A phenylalanine sits in a loop of our target, a bacterial DUF4177 domain-containing protein, with an aspartate and a tyrosine nearby and a stretch of β-sheet alongside. Our binder is a nanobody. Every structure and every gain or loss in binding here is computed, with nothing measured at the bench.

Here is the target: MGANAMQLLEECIERLRKDRLTEAHLRDLGSVIMTDNAKQQHLLYLQTATTAVTSEVIGMLMVKDGAVSDGPFDYADWPYKTVLDAINEGWRVIRFPVQLPVGHTQDTHITCEFILEKWE

And here is the starting nanobody: QVQLVESGGGSVQAGGSLRLSCAASGSSISIYDMGWYRQAPGKQRELVAAIYTDGSTYYADFVKGRFTISRDNAKNTVYLQMNSLKPEDTAVYYCKARLAYSHRTAGQNDYWGQGTQVTVSS

Computed backbone of the complex, before any changes:
Amino acid sequence: MGANAMQLLEECIERLRKDRLTEAHLRDLGSVIMTDNAKQQHLLYLQTATTAVTSEVIGMLMVKDGAVSDGPFDYADWPYKTVLDAINEGWRVIRFPVQLPVGHTQDTHITCEFILEKWE
Amino acid sequence: QVQLVESGGGSVQAGGSLRLSCAASGSSISIYDMGWYRQAPGKQRELVAAIYTDGSTYYADFVKGRFTISRDNAKNTVYLQMNSLKPEDTAVYYCKARLAYSHRTAGQNDYWGQGTQVTVSS
């Protein structure tokens, strides 16, 4: 239950204690609860040179609102310079890259990838 | 790979218009996000406008509604219509293509044209 719904619940409890709780108050609380339950998962894929969260972000893909995006056309406008920046803005890492043996990154141009989520 | 060739640059008086073209070959532009950059002498290259594969667009704040980017996938060409030109728009303009949805490192699938000079006199 989100913070907004908890606040309305506390307000409903206060009104109940004062014998002033109405049907409308409960319907409002129910509406907010339904809105909180409709939060959507957003995904953020960040590619980095190393497995460290402080490594420079060198690639991105975002899944949000039913759409897939590579981010701003100018790389200087990308929202996160490190994975840590994204974490500090409320993204949760759901997959950390594994450490690769020496030589694998040379063969494929594949870099380390973090997958992050945010619910909004 | 895609090769990009810009054209349509030149000299124009302030208040005038130019249309830049970026003709692509070697691959269809339908799978690329396309954009225009500019670089004045002694300044860093800056993004002017972009058009994404889904048709959405981006414009830098200094454009202020004066420029319009468009793409014609059938002609494999991207355009920048530049109206109400100012002396500060004087620069070399570069076309850039970025492969869409590639999960690749920045710059690896970027392709640039050679640039075309735009000169706006007072």
């Amino acid at each position: 239950m989100g913070a907004n719904a908890m606040q309305l619940l506390e307000e409903c409890i206060e009104r109940l204690r004062k014998d002033r709780l109405t049907e409308a108050h409960l319907r409002d609380l129910g509406s907010v609860i339904m809105t909180d339950n409709a939060k959507q998962q957003h995904l953020l894929y960040l590619q980095t040179a190393t497995t460290a969260v402080t490594s420079e972000v060198i690639g991105m893909l975002m899944v949000k609102d039913g759409a897939v995006s590579d981010g701003p056309f100018d790389y200087a406008d990308w929202p996160y310079k490190t994975v840590l920046d994204a974490i500090n803005e409320g993204w949760r890492v759901i997959r950390f890259p594994v450490q690769l043996p020496v030589g694998h990154t040379q063969d494929t141009h594949i870099t380390c990838e973090f997958i992050l989520e945010k619910w909004e | 790979q895609v090769q990009l060739v810009e054209s349509g640059g030149g000299s124009v008086q302030a208040g005038g218009s130019l249309r830049l073209s970026c003709a692509a070959s070697g691959s269809s532009i339908s799978i690329y996000d396309m954009g225009w950059y500019r670089q004045a002498p002694g300044k860093q290259r800056e993004l002017v406008a972009a058009i994404y594969t889904d048709g959405s667009t981006y414009y830098a704040d200094f454009v202020k509604g004066r420029f319009t980017i468009s793409r014609d996938n059938a002609k494999n060409t991207v355009y920048l219509q530049m109206n109400s030109l100012k002396p500060e728009d004087t620069a070399v303009y570069y076309c850039k293509a970025r492969l869409a949805y590639s999960h690749r490192t920045a710059g690896q699938n970027d392709y640039w044209g050679q640039g075309t000079q735009v000169t706006v006199s007072s």

We number each chain sequentially, without an antibody scheme, and all mutations are in the binder. At the outset, target F73 is surrounded by the binder's D33 from CDR1, A50 and Y52 from CDR2, K96 and R98 from CDR3, and Y37 and L47 from the framework. The rest of CDR3 reaches toward the target's strands and its Y75. Each variant is built on the best design so far and compared with it, and we call that design the baseline.

We begin with G35S/R98I, which is predicted to impair binding severely. G35, in CDR1, lies at the edge of target F73, while R98 hydrogen-bonds to the backbone of target G71 and P72. Isoleucine cannot make those bonds, and serine may crowd the ring. The variant has no reliable placement on the target, so both explanations are inferences.

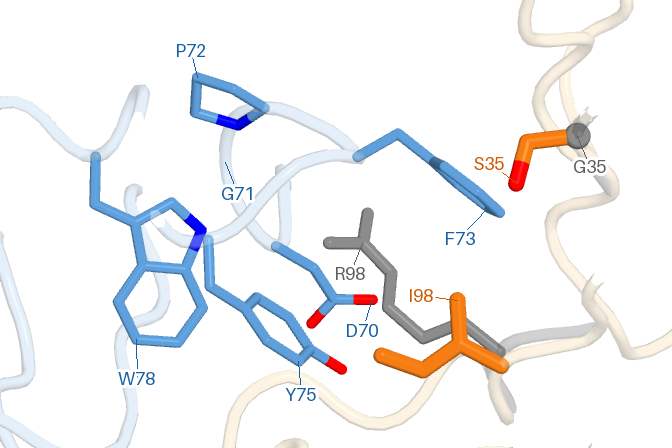
G35S/R98I is laid onto the baseline pose, with old side chains in gray, new ones in orange, and target residues including G71, P72 and F73 in blue. Each close-up shows one of several predicted models, with close polar atoms joined by dashes; some don't hold up in repeat predictions, and the text doesn't count them.

R104S/G107R is predicted to be harmless, though no gain, and we keep the baseline. Position 104 only grazes the target with either side chain. The new R107 forms a salt bridge with target E56 and lies against I58 and Y75, while the binder's R98 loses its contact with that tyrosine. An added salt bridge need not bring a net benefit.

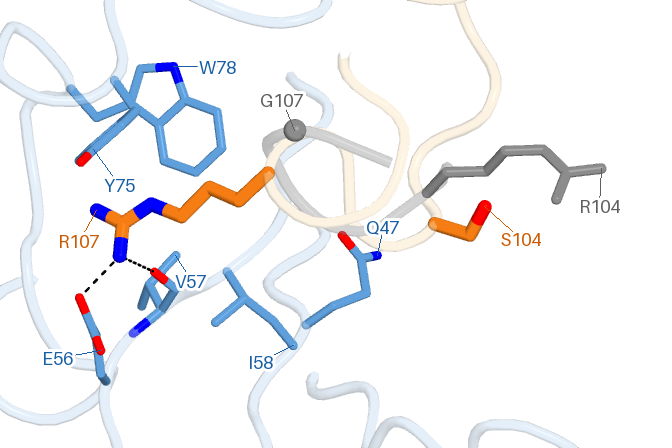
R104S/G107R is shown with target Q47, E56, I58 and Y75.

With G35P/T105V, the modelled interface deteriorates sharply, and no convincing complex emerges. Valine is about the size of the threonine that rests on target I58. Proline removes a backbone hydrogen-bond donor and could distort the binder strand beside target F73, which makes it the likelier culprit, though the pair cannot tell us.

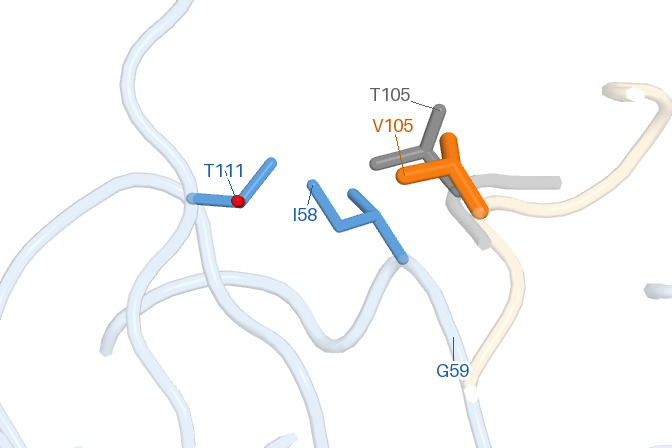
T105V is shown with target I58, G59 and T111.

G35S/A106V is expected to be a far weaker binder. In the baseline, A106 makes a backbone-to-backbone hydrogen bond with target I58 and tucks its methyl group against target Y75 and W78. A branched valine may not fit there, but the variant cannot be placed with confidence, and the serine could equally be responsible.

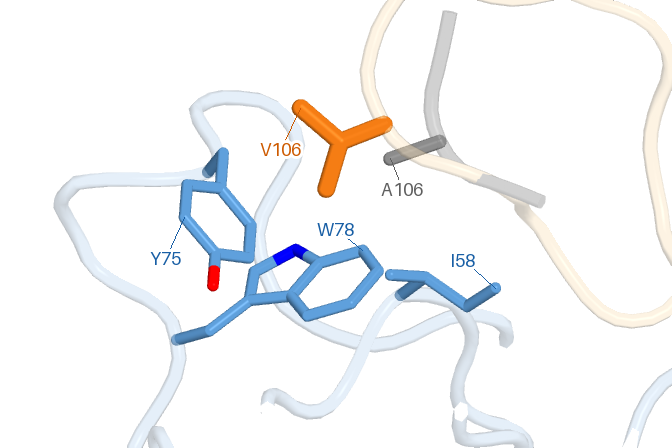
A106V appears beside target I58, Y75 and W78.

Next comes Y101M/D110L, predicted to be very harmful. Y101 leans on target V68 and hydrogen-bonds through its backbone to target D70, while D110 hydrogen-bonds to target Y75. The mutations remove an aromatic ring and a polar partner together, and either loss might explain why no dependable pose remains.

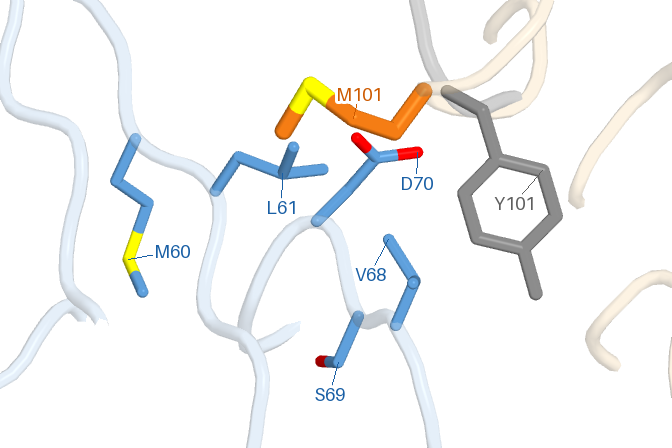
Y101M is overlaid on the baseline pose near target L61, V68 and D70.

R98F/A106Y is predicted to impair binding greatly, leaving the binder's position uncertain. Phenylalanine cannot replace the hydrogen bonds from R98 to the target loop, and tyrosine needs much more room than A106 occupies against target Y75 and W78. We cannot separate these possible costs.

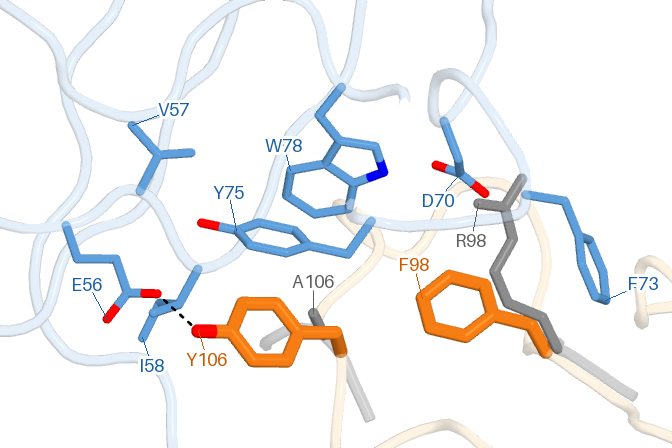
R98F/A106Y is shown among target I58, F73, Y75 and W78.

D33N/R98Y is predicted to improve binding, and it becomes the baseline. D33 holds a negative charge close to target D70, whereas the neutral N33 hydrogen-bonds to that aspartate and still touches target F73. Y98 also stays against F73 but gives up arginine's bonds to the loop backbone. Relief of charge repulsion is a plausible reason for the gain, although neither mutation is tested alone.

The binder also shifts. Its Y52 gains contacts with target D70 and G71, and its L47 leaves target D74. Its Y101 moves away from target V68 and D70 and onto Y45.

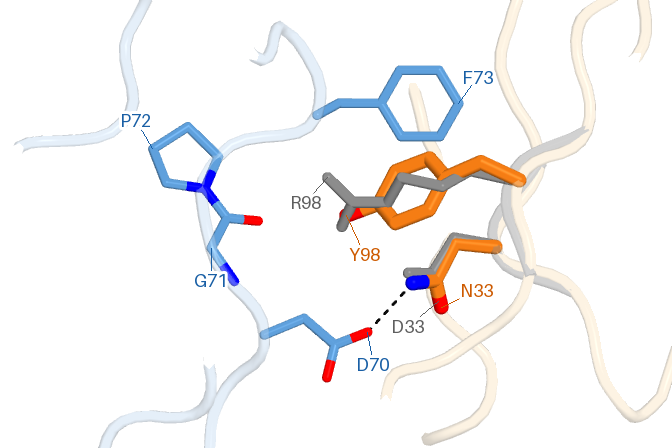
D33N/R98Y is shown with target D70, G71, P72 and F73, the old binder laid onto the new pose.

On this baseline, A100H/Y101I is expected to bind far more weakly. Before the change, Y101 spreads across target Y45, Q47, G59, M60 and L61 and hydrogen-bonds to target E113. Isoleucine has neither that reach nor a hydroxyl, and histidine adds bulk where A100 skims target D70. Either could account for the lack of a credible complex.

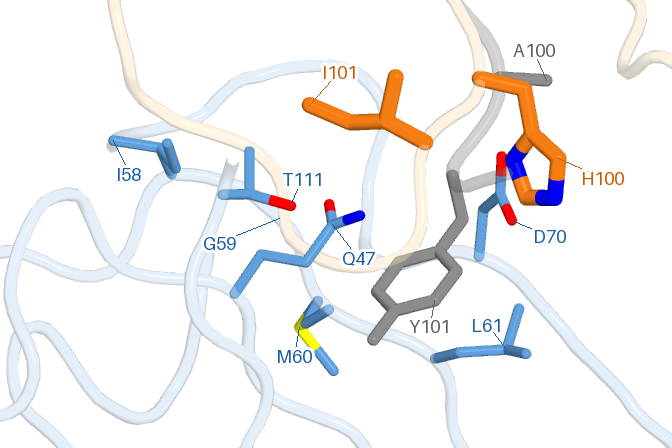
A100H/Y101I is laid onto the baseline pose by target Q47, G59, L61 and D70.

For R104P/G107Y, the prediction is severely impaired binding, with no settled pose. R104 lies against target G59, and G107 just brushes target H109. Proline restricts the backbone, and replacing glycine removes further freedom, so CDR3 may no longer adopt the shape that fits these strands.

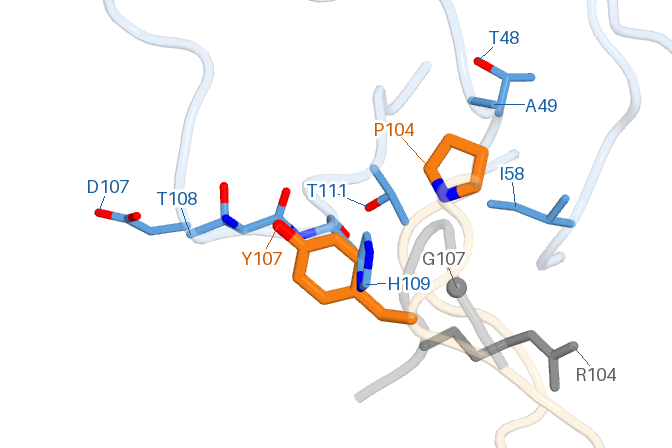
R104P/G107Y is superimposed on the baseline pose near target I58, H109 and T111.

T105Q/G107H makes the modelled interface deteriorate badly. Q105, like the threonine before it, hardly engages the target, while H107 picks up target Y75. The binder shifts, so that its Y52 comes off target D70, and its Y101 trades contact with target Y45 and a backbone bond to Q47 for its earlier partners, V68 and D70. The new contact may come at the price of a better seat for Y101.

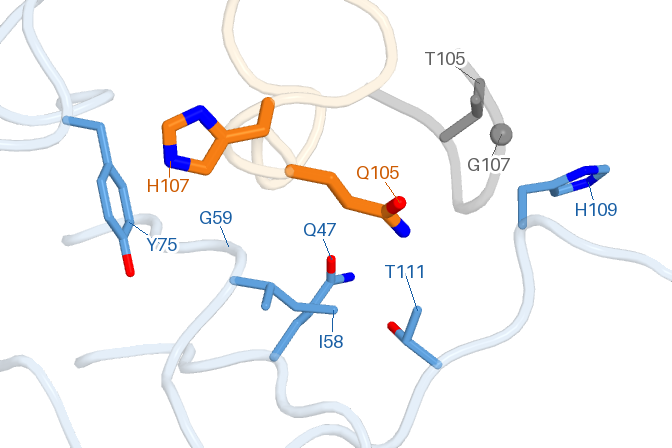
T105Q/G107H is shown with target I58, Y75, H109 and T111, the old binder laid onto the new pose.

Y52L/Y98R is predicted to be helpful, and we carry both mutations forward. L52 gives up tyrosine's hydrogen bonds to the target loop and scarcely reaches F73. The restored R98 forms a salt bridge with target D70, hydrogen-bonds to the backbone of G71, P72 and F73, and lies against F73 and Y75. Elsewhere, the binder's Y101 regains its backbone bond to target D70, and its R104 engages target Y75.

Notice that R98 does more here than in the starting design. Its guanidinium group suits a loop offering a carboxylate and backbone carbonyls, and the smaller residue at 52 may give it better access to them.

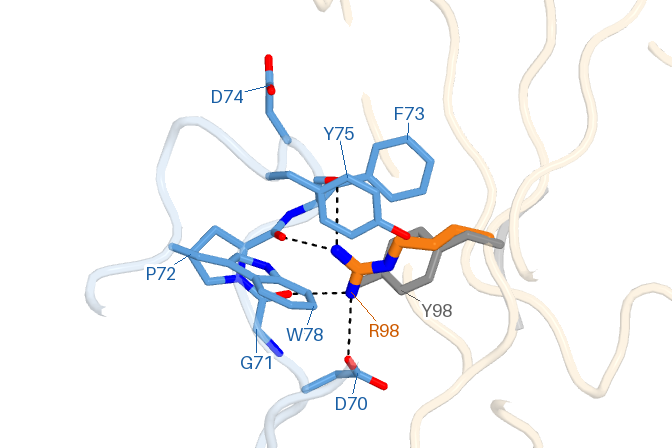
Y98R is shown with target D70, G71, P72, F73 and Y75.

N33S/Y101R is expected to be a much weaker binder, and yields no trustworthy pose. Serine may be too short to keep the hydrogen bond from N33 to target D70. Arginine could in principle pair with target E113, but it is probably a poor substitute for a ring lying across the target's strands.

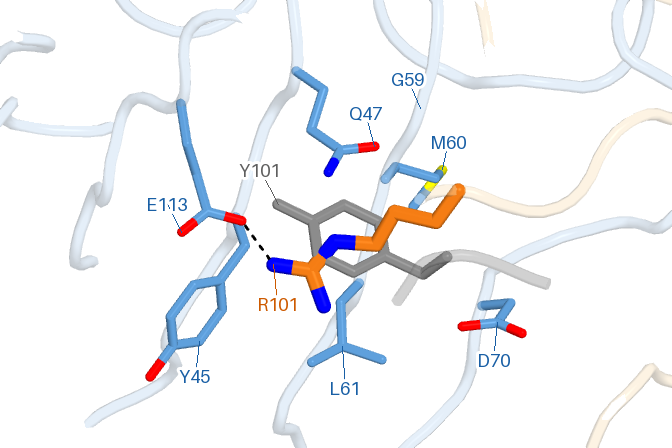
Y101R appears with target Y45, Q47, L61 and E113.

Now consider G35N/Y101H, which is predicted to be highly harmful. Histidine keeps a ring but is shorter than tyrosine, so it may fail to span the patch from target G59 to E113. Asparagine adds a side chain close to target F73. With no reliable complex to inspect, we cannot divide the blame.

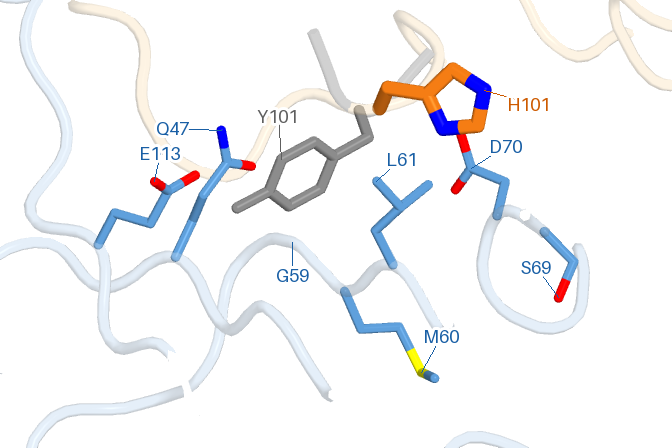
Y101H is laid onto the baseline pose near target Q47, G59, L61 and E113.

Under K96F/R98H, the modelled interface deteriorates drastically, to the point that the binder has no clear placement. Both original side chains flank target F73, and both are long and positively charged. Histidine is shorter and mostly neutral, so it is unlikely to preserve the salt bridge to target D70, and a rigid ring at 96 may crowd the pocket.

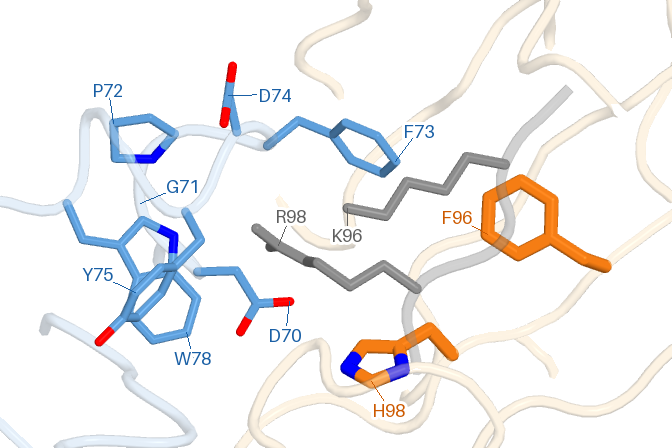
K96F/R98H is shown with target D70, P72, F73 and Y75.

L52I/R104V leaves predicted binding about the same, so the baseline stands. Position 52 remains peripheral. V104 rests on target Q47, I58 and G59, in place of arginine's hydrogen bonds to target Y75 and the I58 backbone. The binder's R98 also loses its salt bridge, and its D110 loses target Y75. Valine's packing may compensate, but the contacts do not fully explain the even result.

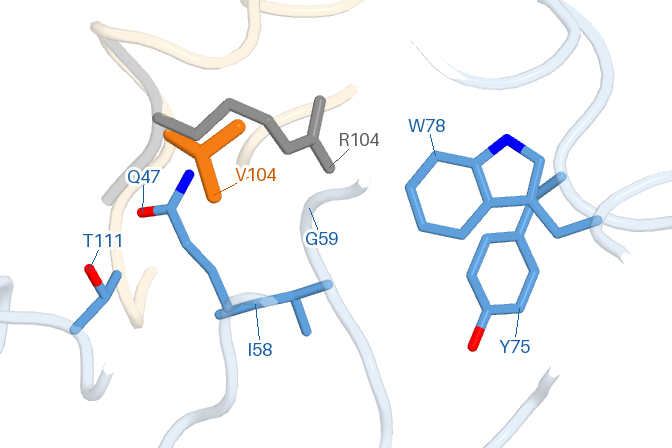
R104V is shown beside target Q47, I58, G59 and Y75.

R98G/R104S is predicted to impair binding severely, and no well-defined complex results. Glycine removes the whole side chain that grips the target loop from D70 to F73, while serine probably cannot reach target Y75 as R104 does. Since serine and valine at 104 appear in harmless variants, suspicion falls mainly on R98G.

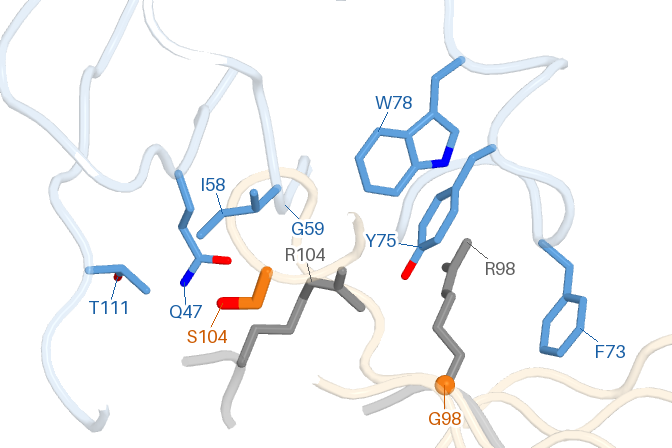
R98G/R104S is overlaid on the baseline pose with target I58, G59, F73 and Y75.

The best design is therefore the one reached with Y52L/Y98R. Because position 98 returns to arginine, it differs from the start only by D33N/Y52L, yet it is expected to be a far stronger binder.

Here is its sequence: QVQLVESGGGSVQAGGSLRLSCAASGSSISIYNMGWYRQAPGKQRELVAAILTDGSTYYADFVKGRFTISRDNAKNTVYLQMNSLKPEDTAVYYCKARLAYSHRTAGQNDYWGQGTQVTVSS

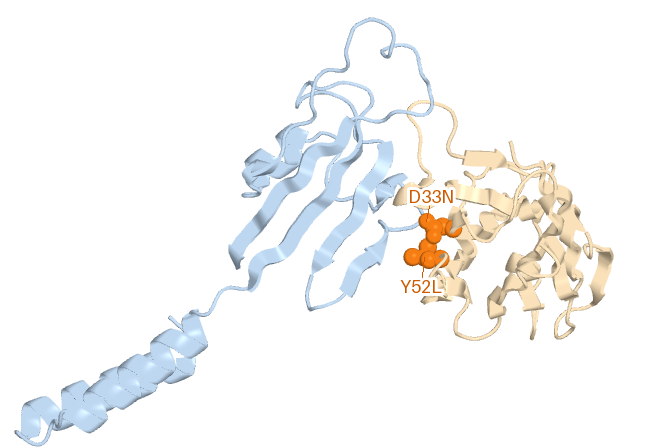
The final complex is shown with the target in pale blue, the binder in pale orange, and the D33N/Y52L side chains as orange spheres.

So what does this target want? The predictions favor a pocket around its F73, lined by the binder's N33, Y37, L47, A50, K96 and R98. Facing target D70, they favor a neutral hydrogen-bonding amide at 33 over an acid, and an arginine at 98 that also reaches the loop backbone, paired with leucine or isoleucine at 52. Tyrosine at 98 is workable alongside N33 and Y52.

Across the target's strands, they favor tyrosine at binder position 101, its ring on the sheet and its hydroxyl toward target E113. The binder's R104 and D110 hold target Y75, although 104 has some latitude. Since the mutations come in pairs, the warnings are tentative: the predictions disfavor every variant that replaces Y101, adds a side chain at G35, enlarges A106 or introduces a proline.